# Substitutions in an antibody against an Immunity protein 40 domain

The starting design is an antibody Fv that meets its target with both chains. The target is an Immunity protein 40 domain-containing protein from Actinomycetes.

Target sequence: MTVTDLSFLQPDLQSGARCDPNGEVSWPASQASAVIEALAGSGRLILGLDIRDYQSDGTFIEVPRWSYTGSDVQEACSIALAVLSHGDLPGEWVLVTW

Starting design: VH: EVQLVESGGGLIQPGGSLRLSCAASGLELRYFDMHWVRQAPGKGLEWVSVLKLKGKTHYADSVKGRFTISRNNSKNTLYLQMNSLRAEDTAIYYCARDQFLGFDSWGQGTLVTVSS VL: DIQMTQSPSSVSASVGDRVTITCRASQGISIYLAWYQQKPGKAPQLLIYAASILQSGVPPRFSGSGSGTDFTLTITSLQPEDFASYYCQQIDKEGIATFGGGTKVEIK

This is the structural model for those sequences.
């Protein structure tokens, strides 16, 4: 079981997080932009976004959205925000990887 | 592995109708915006239509009112109903998955020829 | 309506050449631009999305740049398999797309 450190985030972003046992962390879509900006503002490199459609039995369907192969913190942030704002999301939760 | 397979193309006279199908495997259509794109012989790519994952539709002006995009989620199949066909509708028709900021999966296309 | 102006319409080049293709949008489109390669008789394949990000499996000799209205696809050392047609494309937030007119890269 892996526990991801979220202490650099504001309290509402910490409490909004859905943490999986493998260390993956998802947020409600309404918080995802704030999380992306906070990650970049702390110098953390965003590596990807996926959209999750959690089912009533606790399983989820994961829709890959985007992954980043560069090393520029601000570039990753800008693209992540553009990816989130472009069109509809196929689920209410955003998995953010850094 | 994502796979898209178009069918339903053929030879038809002007004014006729055809329905194209795009059978999907390795993805659930309900999670993606899906597109039709056509290419006339020897010409470039022309966007035709989108069915957005939440159900809204858009069409190119050249086909608006004559073409209808739809899907059947239980069959995982996208459709293009083409009515009042014209010679300028002659093209290979592709279906494509929109993976946000790019169409990352395409079928191999189905040929529609409109000729008297 | 967004118009995409792509140039040149064709280019003759040799293996090893640098090839540059440009695409201009009639209004700002941020980074919402993709590049596709199409070989004769085949469906298009995505090369670059978000103006500059290589699709998985695309060789690093391909690169994209630009934002706003002016975009460039560069092939830094042309290979035999790169002789193909190339298209830029914008997609807006409603999913309405527009392709450029295409560029045919031919062997000299």
């Amino acid at each position: 079981m892996t526990v991801t450190d979220l202490s650099f985030l504001q309290p509402d972003l910490q409490s909004g997080a859905r943490c999986d046992p493998n260390g993956e962390v998802s947020w409600p879509a309404s918080q995802a932009s704030a999380v992306i900006e906070a990650l970049a503002g702390s110098g953390r490199l965003i590596l990807g976004l996926d959209i999750r459609d959690y089912q009533s039995d606790g399983t989820f369907i994961e829709v890959p959205r985007w992954s980043y192969t560069g090393s520029d913190v601000q570039e990753a942030c800008s693209i992540a925000l553009a990816v989130l704002s472009h069109g509809d999301l196929p689920g209410e939760w955003v998995l953010v990887t850094w | 592995e994502v796979q898209l397979v178009e069918s339903g193309g053929g030879l038809i006279q002007p004014g006729g109708s055809l329905r194209l199908s795009c059978a999907a495997s390795g993805l659930e259509l309900r999670y993606f915006d899906m597109h039709w794109v056509r290419q006339a012989p020897g010409k470039g790519l022309e966007w035709v239509s989108v069915l957005k994952l939440k159900g809204k539709t858009h069409y190119a002006d050249s086909v608006k009112g004559r073409f209808t995009i739809s899907r059947n989620n239980s069959k995982n199949t996208l459709y293009l109903q083409m009515n009042s066909l014209r010679a300028e509708d002659t093209a290979i028709y592709y279906c494509a998955r929109d993976q946000f900021l790019g169409f990352d999966s395409w079928g191999q296309g189905t040929l529609v020829t409109v000729s008297s | 309506d967004i118009q995409m102006t792509q140039s040149p319409s064709s280019v003759s080049a040799s293996v090893g050449d640098r090839v540059t293709i440009t695409c201009r949008a009639s209004q700002g489109i941020s980074i919402y631009l993709a590049w596709y390669q199409q070989k004769p008789g085949k469906a298009p394949q995505l090369l670059i999305y978000a103006a500059s990000i290589l699709q998985s499996g695309v060789p690093p000799r391909f690169s994209g740049s630009g934002s706003g209205t002016d975009f460039t696809l560069t092939i830094t050392s042309l290979q035999p398999e790169d002789f193909a047609s190339y298209y830029c494309q914008q997609i807006d937030k409603e999913g309405i797309a527009t392709f450029g007119g295409g560029t045919k890269v031919e062997i000299k």

Numbering is sequential along each chain. The heavy chain covers a target strand around Val63 and a loop running from His86 to Pro90. The light chain rests on a helix bearing Ile79 and Ala82 and also reaches His86. All structures and binding outcomes here are computed, not measured.

Each variant is built on the baseline, the best design so far, and compared with it.

## Heavy-chain K52Q, K54Q and F100Y

Problem: Lys52 grazes target Gly87 and Asp88, Lys54 lies against Asp88, and Phe100 against Arg65 and Pro90. How do these substitutions alter predicted recognition?

Solution: It worsens sharply. Tyr100 hydrogen-bonds to the Asp88 backbone, but the glutamines make little contact. Removing two positive charges near an aspartate may contribute.

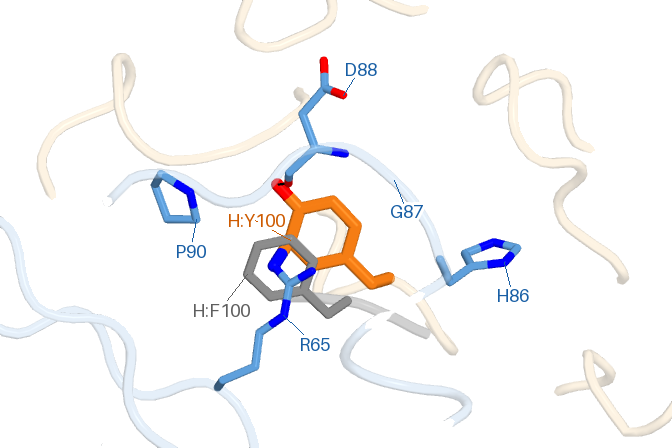
Heavy-chain F100Y near target Arg65, His86 and Asp88, with the old side chain gray, the new one orange and target residues blue. In every panel, a dashed line is a polar contact in that particular model; the text follows the consensus of the predictions, so the two can differ.

## Heavy-chain F32Y and F100E, light-chain I31L

Problem: Phe32 contacts target Val63, Phe100 contacts Arg65 and Pro90, and Ile31 contacts Ala82. Is the effect on predicted affinity positive, negative or null?

Solution: Positive, and this variant becomes the baseline. Tyr32 keeps Val63, while Leu31 only brushes the helix. Glu100 forms a salt bridge with Arg65 and hydrogen bonds with His86. Charge pairing plausibly helps, though no substitution is isolated.

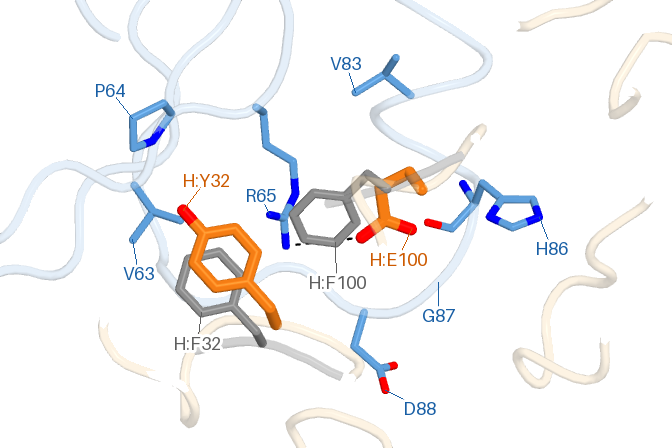
Heavy-chain F100E and F32Y near target Val63, Arg65 and His86.

## Heavy-chain L53V

Problem: Leu53 sits against target Asp88 and Pro90. Does shortening it compromise predicted binding?

Solution: Yes. Val53 keeps both contacts, and heavy-chain Lys52 gains a salt bridge with Asp88, but heavy-chain Glu100 loses its bonds to Arg65 and His86. In this setting, the trade appears unfavorable.

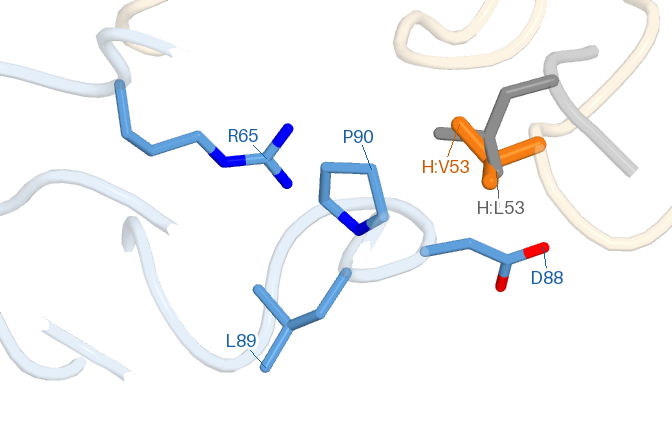
Heavy-chain L53V beside target Asp88, Leu89 and Pro90.

## Heavy-chain L101Y, light-chain L54V and D92G

Problem: Leu101 nestles against target Val83 and His86, Leu54 skims Thr69, and Asp92 bonds to His86 through its backbone. Is there any predicted binding benefit?

Solution: None; the set is a large liability. Val54 gains a backbone bond to Thr69, but Tyr101 contacts Trp66 instead and Gly92 hardly reaches His86. A looser hold on that histidine may be responsible.

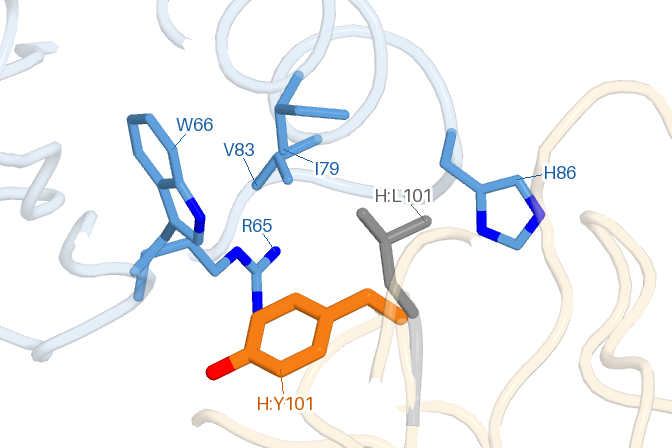
Heavy-chain L101Y among target Trp66, Val83 and His86.

## Heavy-chain Y31D, Y32M and E100A

Problem: Tyr31 hydrogen-bonds to target Asp53 and covers Ile61, Val63 and Pro90. Tyr32 touches Val63, and Glu100 bonds to Arg65 and His86. What happens to predicted recognition?

Solution: It deteriorates greatly. Asp31 retains only Val63 and Pro90, while Met32 and Ala100 scarcely touch the target. Lost aromatic cover and lost polar bonds probably both matter.

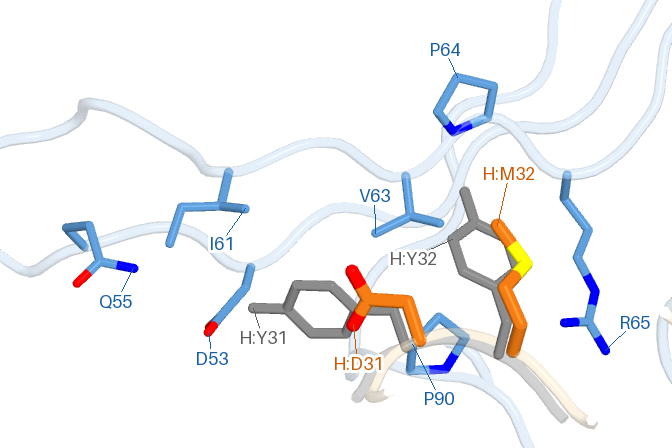
Heavy-chain Y31D and Y32M near target Asp53, Ile61, Val63 and Pro90.

## Heavy-chain E100L, light-chain L31Y and L54I

Problem: Glu100 engages target Arg65 and His86, Leu31 brushes Ile79 and Ala82, and Leu54 skims Thr69. Does predicted affinity rise, fall or hold?

Solution: It falls. Tyr31 settles on Ala82, and Ile54 has no lasting contact. Leu100 contacts Arg65, Val83 and His86 but cannot form a salt bridge, a possible cost.

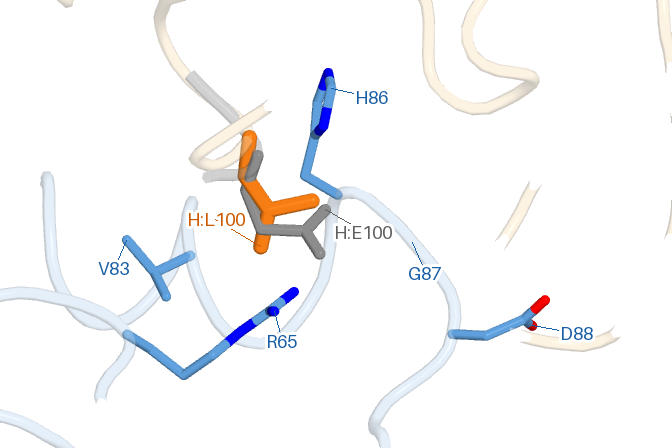
Heavy-chain E100L near target Arg65, Val83 and His86.

## Heavy-chain Y32F and K54S, light-chain D92S

Problem: Tyr32 rests on target Val63, Lys54 on Asp88, and the Asp92 backbone bonds to His86. Is predicted binding compromised?

Solution: Yes. Phe32 keeps Val63, but both serines make only glancing contact, suggesting a weaker hold on the target loop.

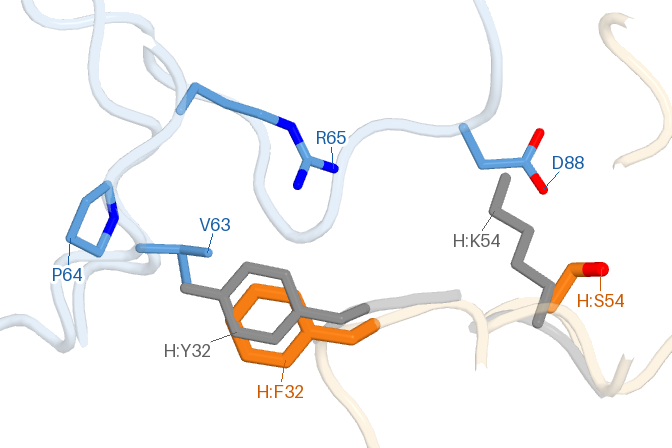
Heavy-chain Y32F and K54S near target Val63 and Asp88.

## Heavy-chain Y31F, light-chain L31W and A50I

Problem: Tyr31 bonds to target Asp53 and covers Ile61, Val63 and Pro90. Leu31 and Ala50 lightly touch the Ile79 helix. Does predicted binding benefit?

Solution: No, it suffers badly. Ile50 meets Ile79, but Trp31 finds no stable partner. Phe31, lacking a hydroxyl, loses Asp53, and heavy-chain Glu100 loses its His86 bonds. The extra light-chain bulk may disturb the fit.

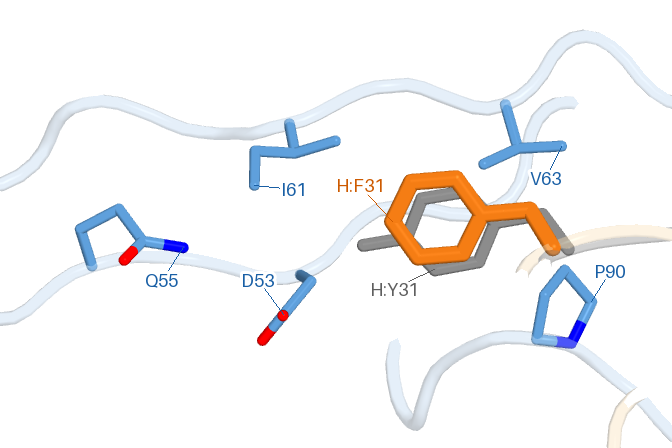
Heavy-chain Y31F near target Asp53, Ile61, Val63 and Pro90.

## Light-chain Y32V

Problem: Tyr32 spans target Ala82 and His86. How does valine alter predicted recognition?

Solution: Recognition worsens. Val32 reaches only His86, which loses its bonds to heavy-chain Glu100 and its contact with light-chain Ile91. Here the ring seems to support its neighbors.

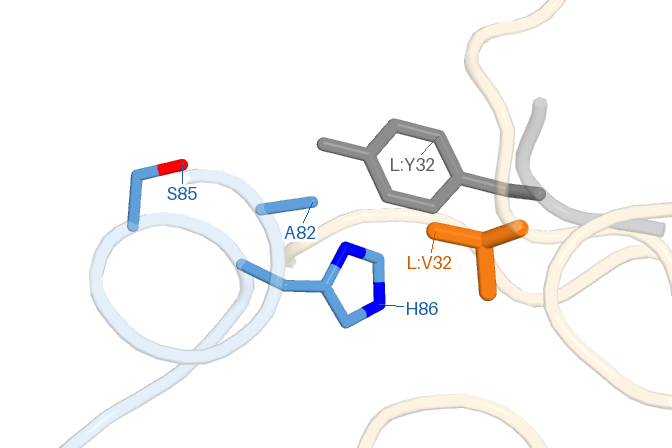
Light-chain Y32V beside target Ala82, Ser85 and His86.

## Heavy-chain L53V, light-chain L31I and Y32V

Problem: Leu53 contacts target Asp88 and Pro90, Leu31 brushes Ile79 and Ala82, and Tyr32 spans Ala82 and His86. Is the combined effect on predicted affinity positive, negative or null?

Solution: Positive, giving a new baseline, although each valine hurts alone. Val53 adds a backbone bond to Asp88, which also bonds to heavy-chain Asp33 and Lys52. Ile31 meets Ile79, and Val32 keeps His86. Heavy-chain Glu100 gives up its Arg65 and His86 bonds. The substitutions may jointly allow a better seating on Asp88.

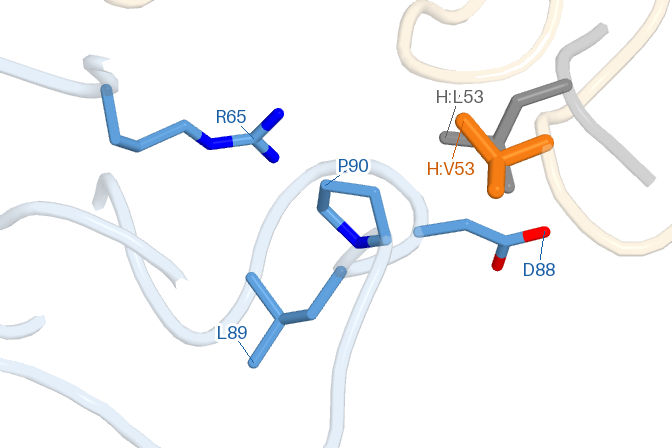
Heavy-chain L53V near target Arg65, Asp88 and Pro90.

## Heavy-chain L101I

Problem: Leu101 touches target Ala82, Val83 and His86. Does its isomer compromise predicted binding?

Solution: No, it roughly matches the baseline, which stays. Ile101 loses Ala82 but keeps the other two, so similar size and hydrophobicity apparently suffice.

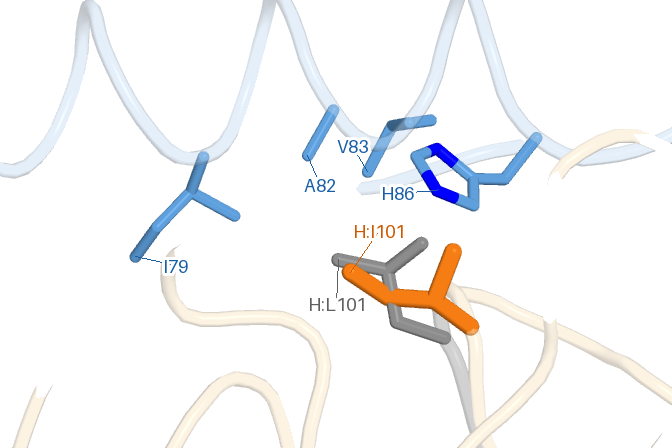
Heavy-chain L101I beside target Ala82, Val83 and His86.

## Heavy-chain D98H

Problem: Asp98 has no consistent target contact. Is there any predicted benefit from histidine?

Solution: Yes, and the variant becomes the baseline. His98 lies against target His86, and heavy-chain Asp33 gains contact with Gly87. The ring probably fills unused space, and shedding a negative charge near the acidic loop may also help.

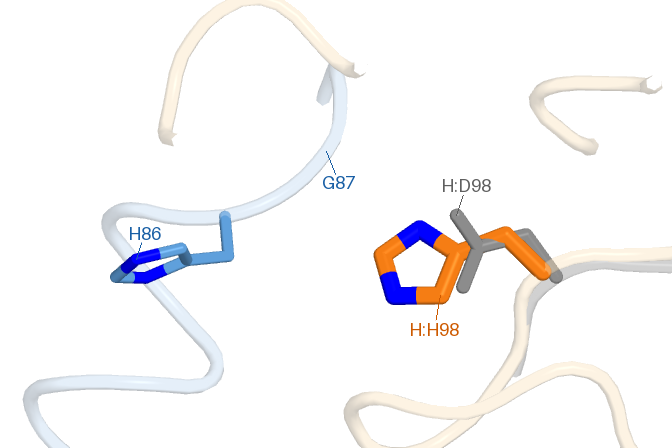
Heavy-chain D98H beside target His86 and Gly87.

## Heavy-chain Y32I, light-chain I31R and A50F

Problem: Tyr32 rests on target Val63, Ile31 now only grazes Ile79 and Ala82, and Ala50 contacts Ile79. How does predicted recognition change?

Solution: It worsens. Phe50 spreads across Ser78, Ile79 and Ala82, but Arg31 only brushes Glu75 and Ile32 loses Val63. Broader helix coverage apparently cannot offset the losses.

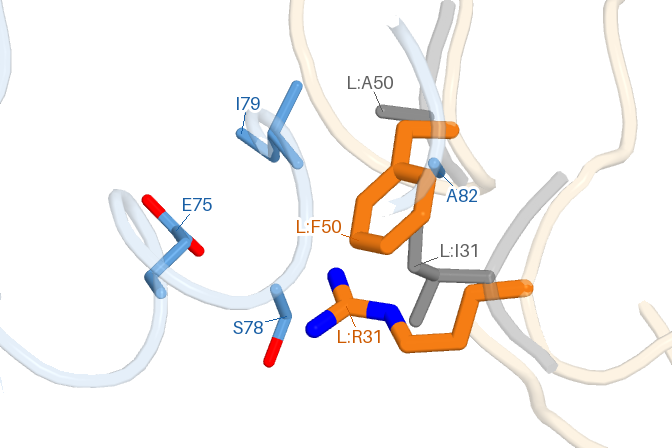
Light-chain A50F and I31R along target Glu75, Ser78, Ile79 and Ala82.

## Heavy-chain D33N, V53L and E100G

Problem: Asp33 touches target Gly87 and bonds to the Asp88 backbone despite their like charges. Val53 holds Asp88 and Pro90. Glu100 now contacts Trp66 and bonds to the Ser67 backbone. Which way does predicted affinity move?

Solution: Down. Asn33 and Gly100 make little contact, and Leu53 loses the backbone bond to Asp88, as does heavy-chain Lys54. Any relief of charge repulsion seems outweighed by lost bonds.

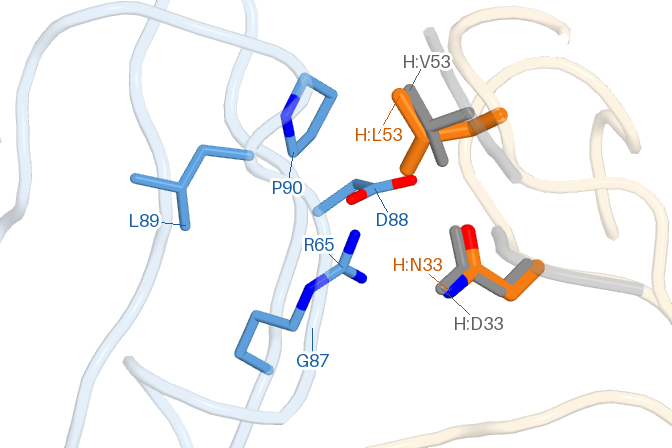
Heavy-chain V53L and D33N near target Gly87, Asp88 and Pro90.

## Light-chain I53Q

Problem: Ile53 leans on target Ile79. Does glutamine compromise predicted binding?

Solution: No, it is about level, and the baseline stays. Gln53 keeps Ile79 and hydrogen-bonds to Glu75, perhaps merely replacing a bond to water.

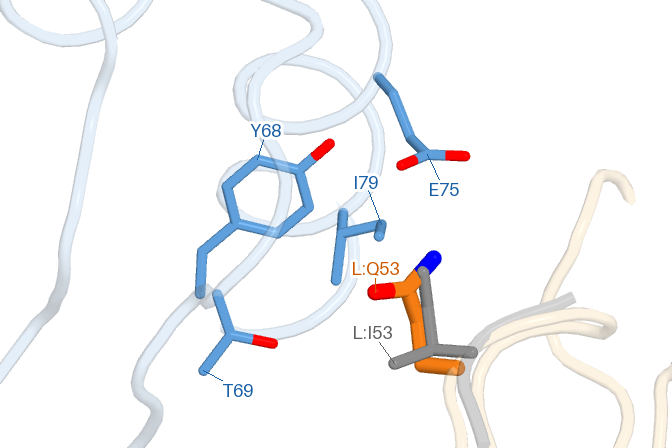
Light-chain I53Q near target Glu75 and Ile79.

## Light-chain S52T

Problem: Ser52 just reaches target Glu75. Does threonine bring any predicted binding benefit?

Solution: No clear benefit or harm, so the baseline stays. Thr52 hydrogen-bonds to Glu75, again suggesting that such bonds add little.

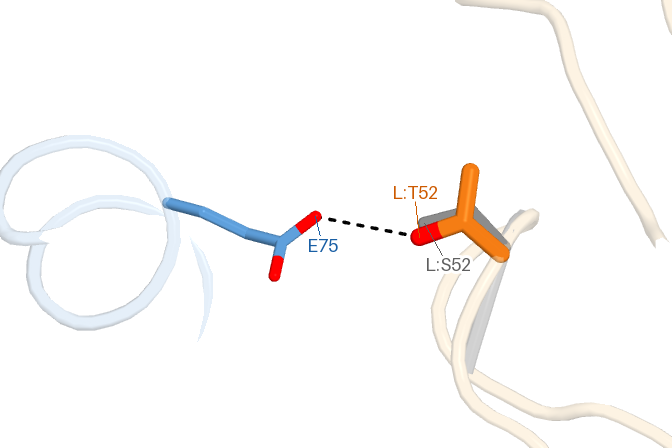
Light-chain S52T beside target Glu75.

## The final design

The best design carries heavy-chain F32Y, L53V, D98H and F100E with light-chain Y32V; light-chain position 31 is isoleucine again. Its modelled interface is confident, and it is predicted to bind far better than the start.

Final design: VH: EVQLVESGGGLIQPGGSLRLSCAASGLELRYYDMHWVRQAPGKGLEWVSVLKVKGKTHYADSVKGRFTISRNNSKNTLYLQMNSLRAEDTAIYYCARHQELGFDSWGQGTLVTVSS VL: DIQMTQSPSSVSASVGDRVTITCRASQGISIVLAWYQQKPGKAPQLLIYAASILQSGVPPRFSGSGSGTDFTLTITSLQPEDFASYYCQQIDKEGIATFGGGTKVEIK

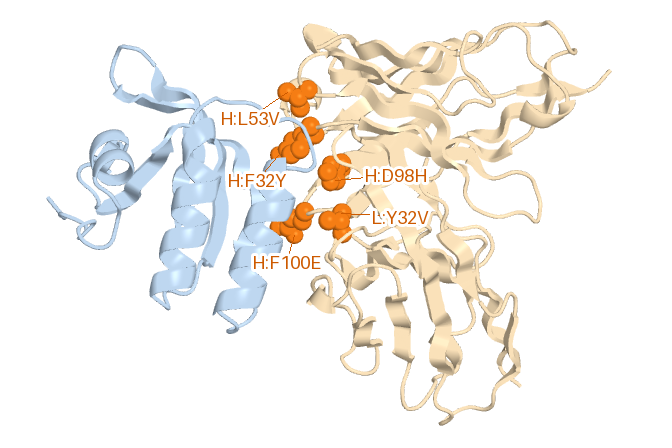
The final complex, with the target pale blue, the binder pale orange and side chains that differ from the start as orange spheres.

## What this target wants

The predictions favor a close hold on the target's His86–Pro90 loop. His86 is surrounded by heavy-chain His98 and an aliphatic residue at 101 (leucine or isoleucine), with light-chain Val32 and Lys93. Asp88 suits lysines at heavy-chain 52 and 54, along with hydrogen bonds from Asp33 and the backbone of Val53.

On the strand, the predictions favor aromatic cover of target Ile61, Val63 and Pro90 by heavy-chain Tyr31, with Tyr32 also on Val63. Glutamate is favored at heavy-chain 100, although its partners shift from Arg65 and His86 to Trp66 and Ser67.

Variants that remove those lysines, tyrosines or the glutamate, or put bulky residues at light-chain 31 and 50 or heavy-chain 101, are predicted to bind less well, though these changes always come in groups. Extra hydrogen bonds to target Glu75 bring no clear gain. The valines at heavy-chain 53 and light-chain 32 are favored only together, alongside light-chain Ile31, so avoid judging a substitution apart from its neighbors.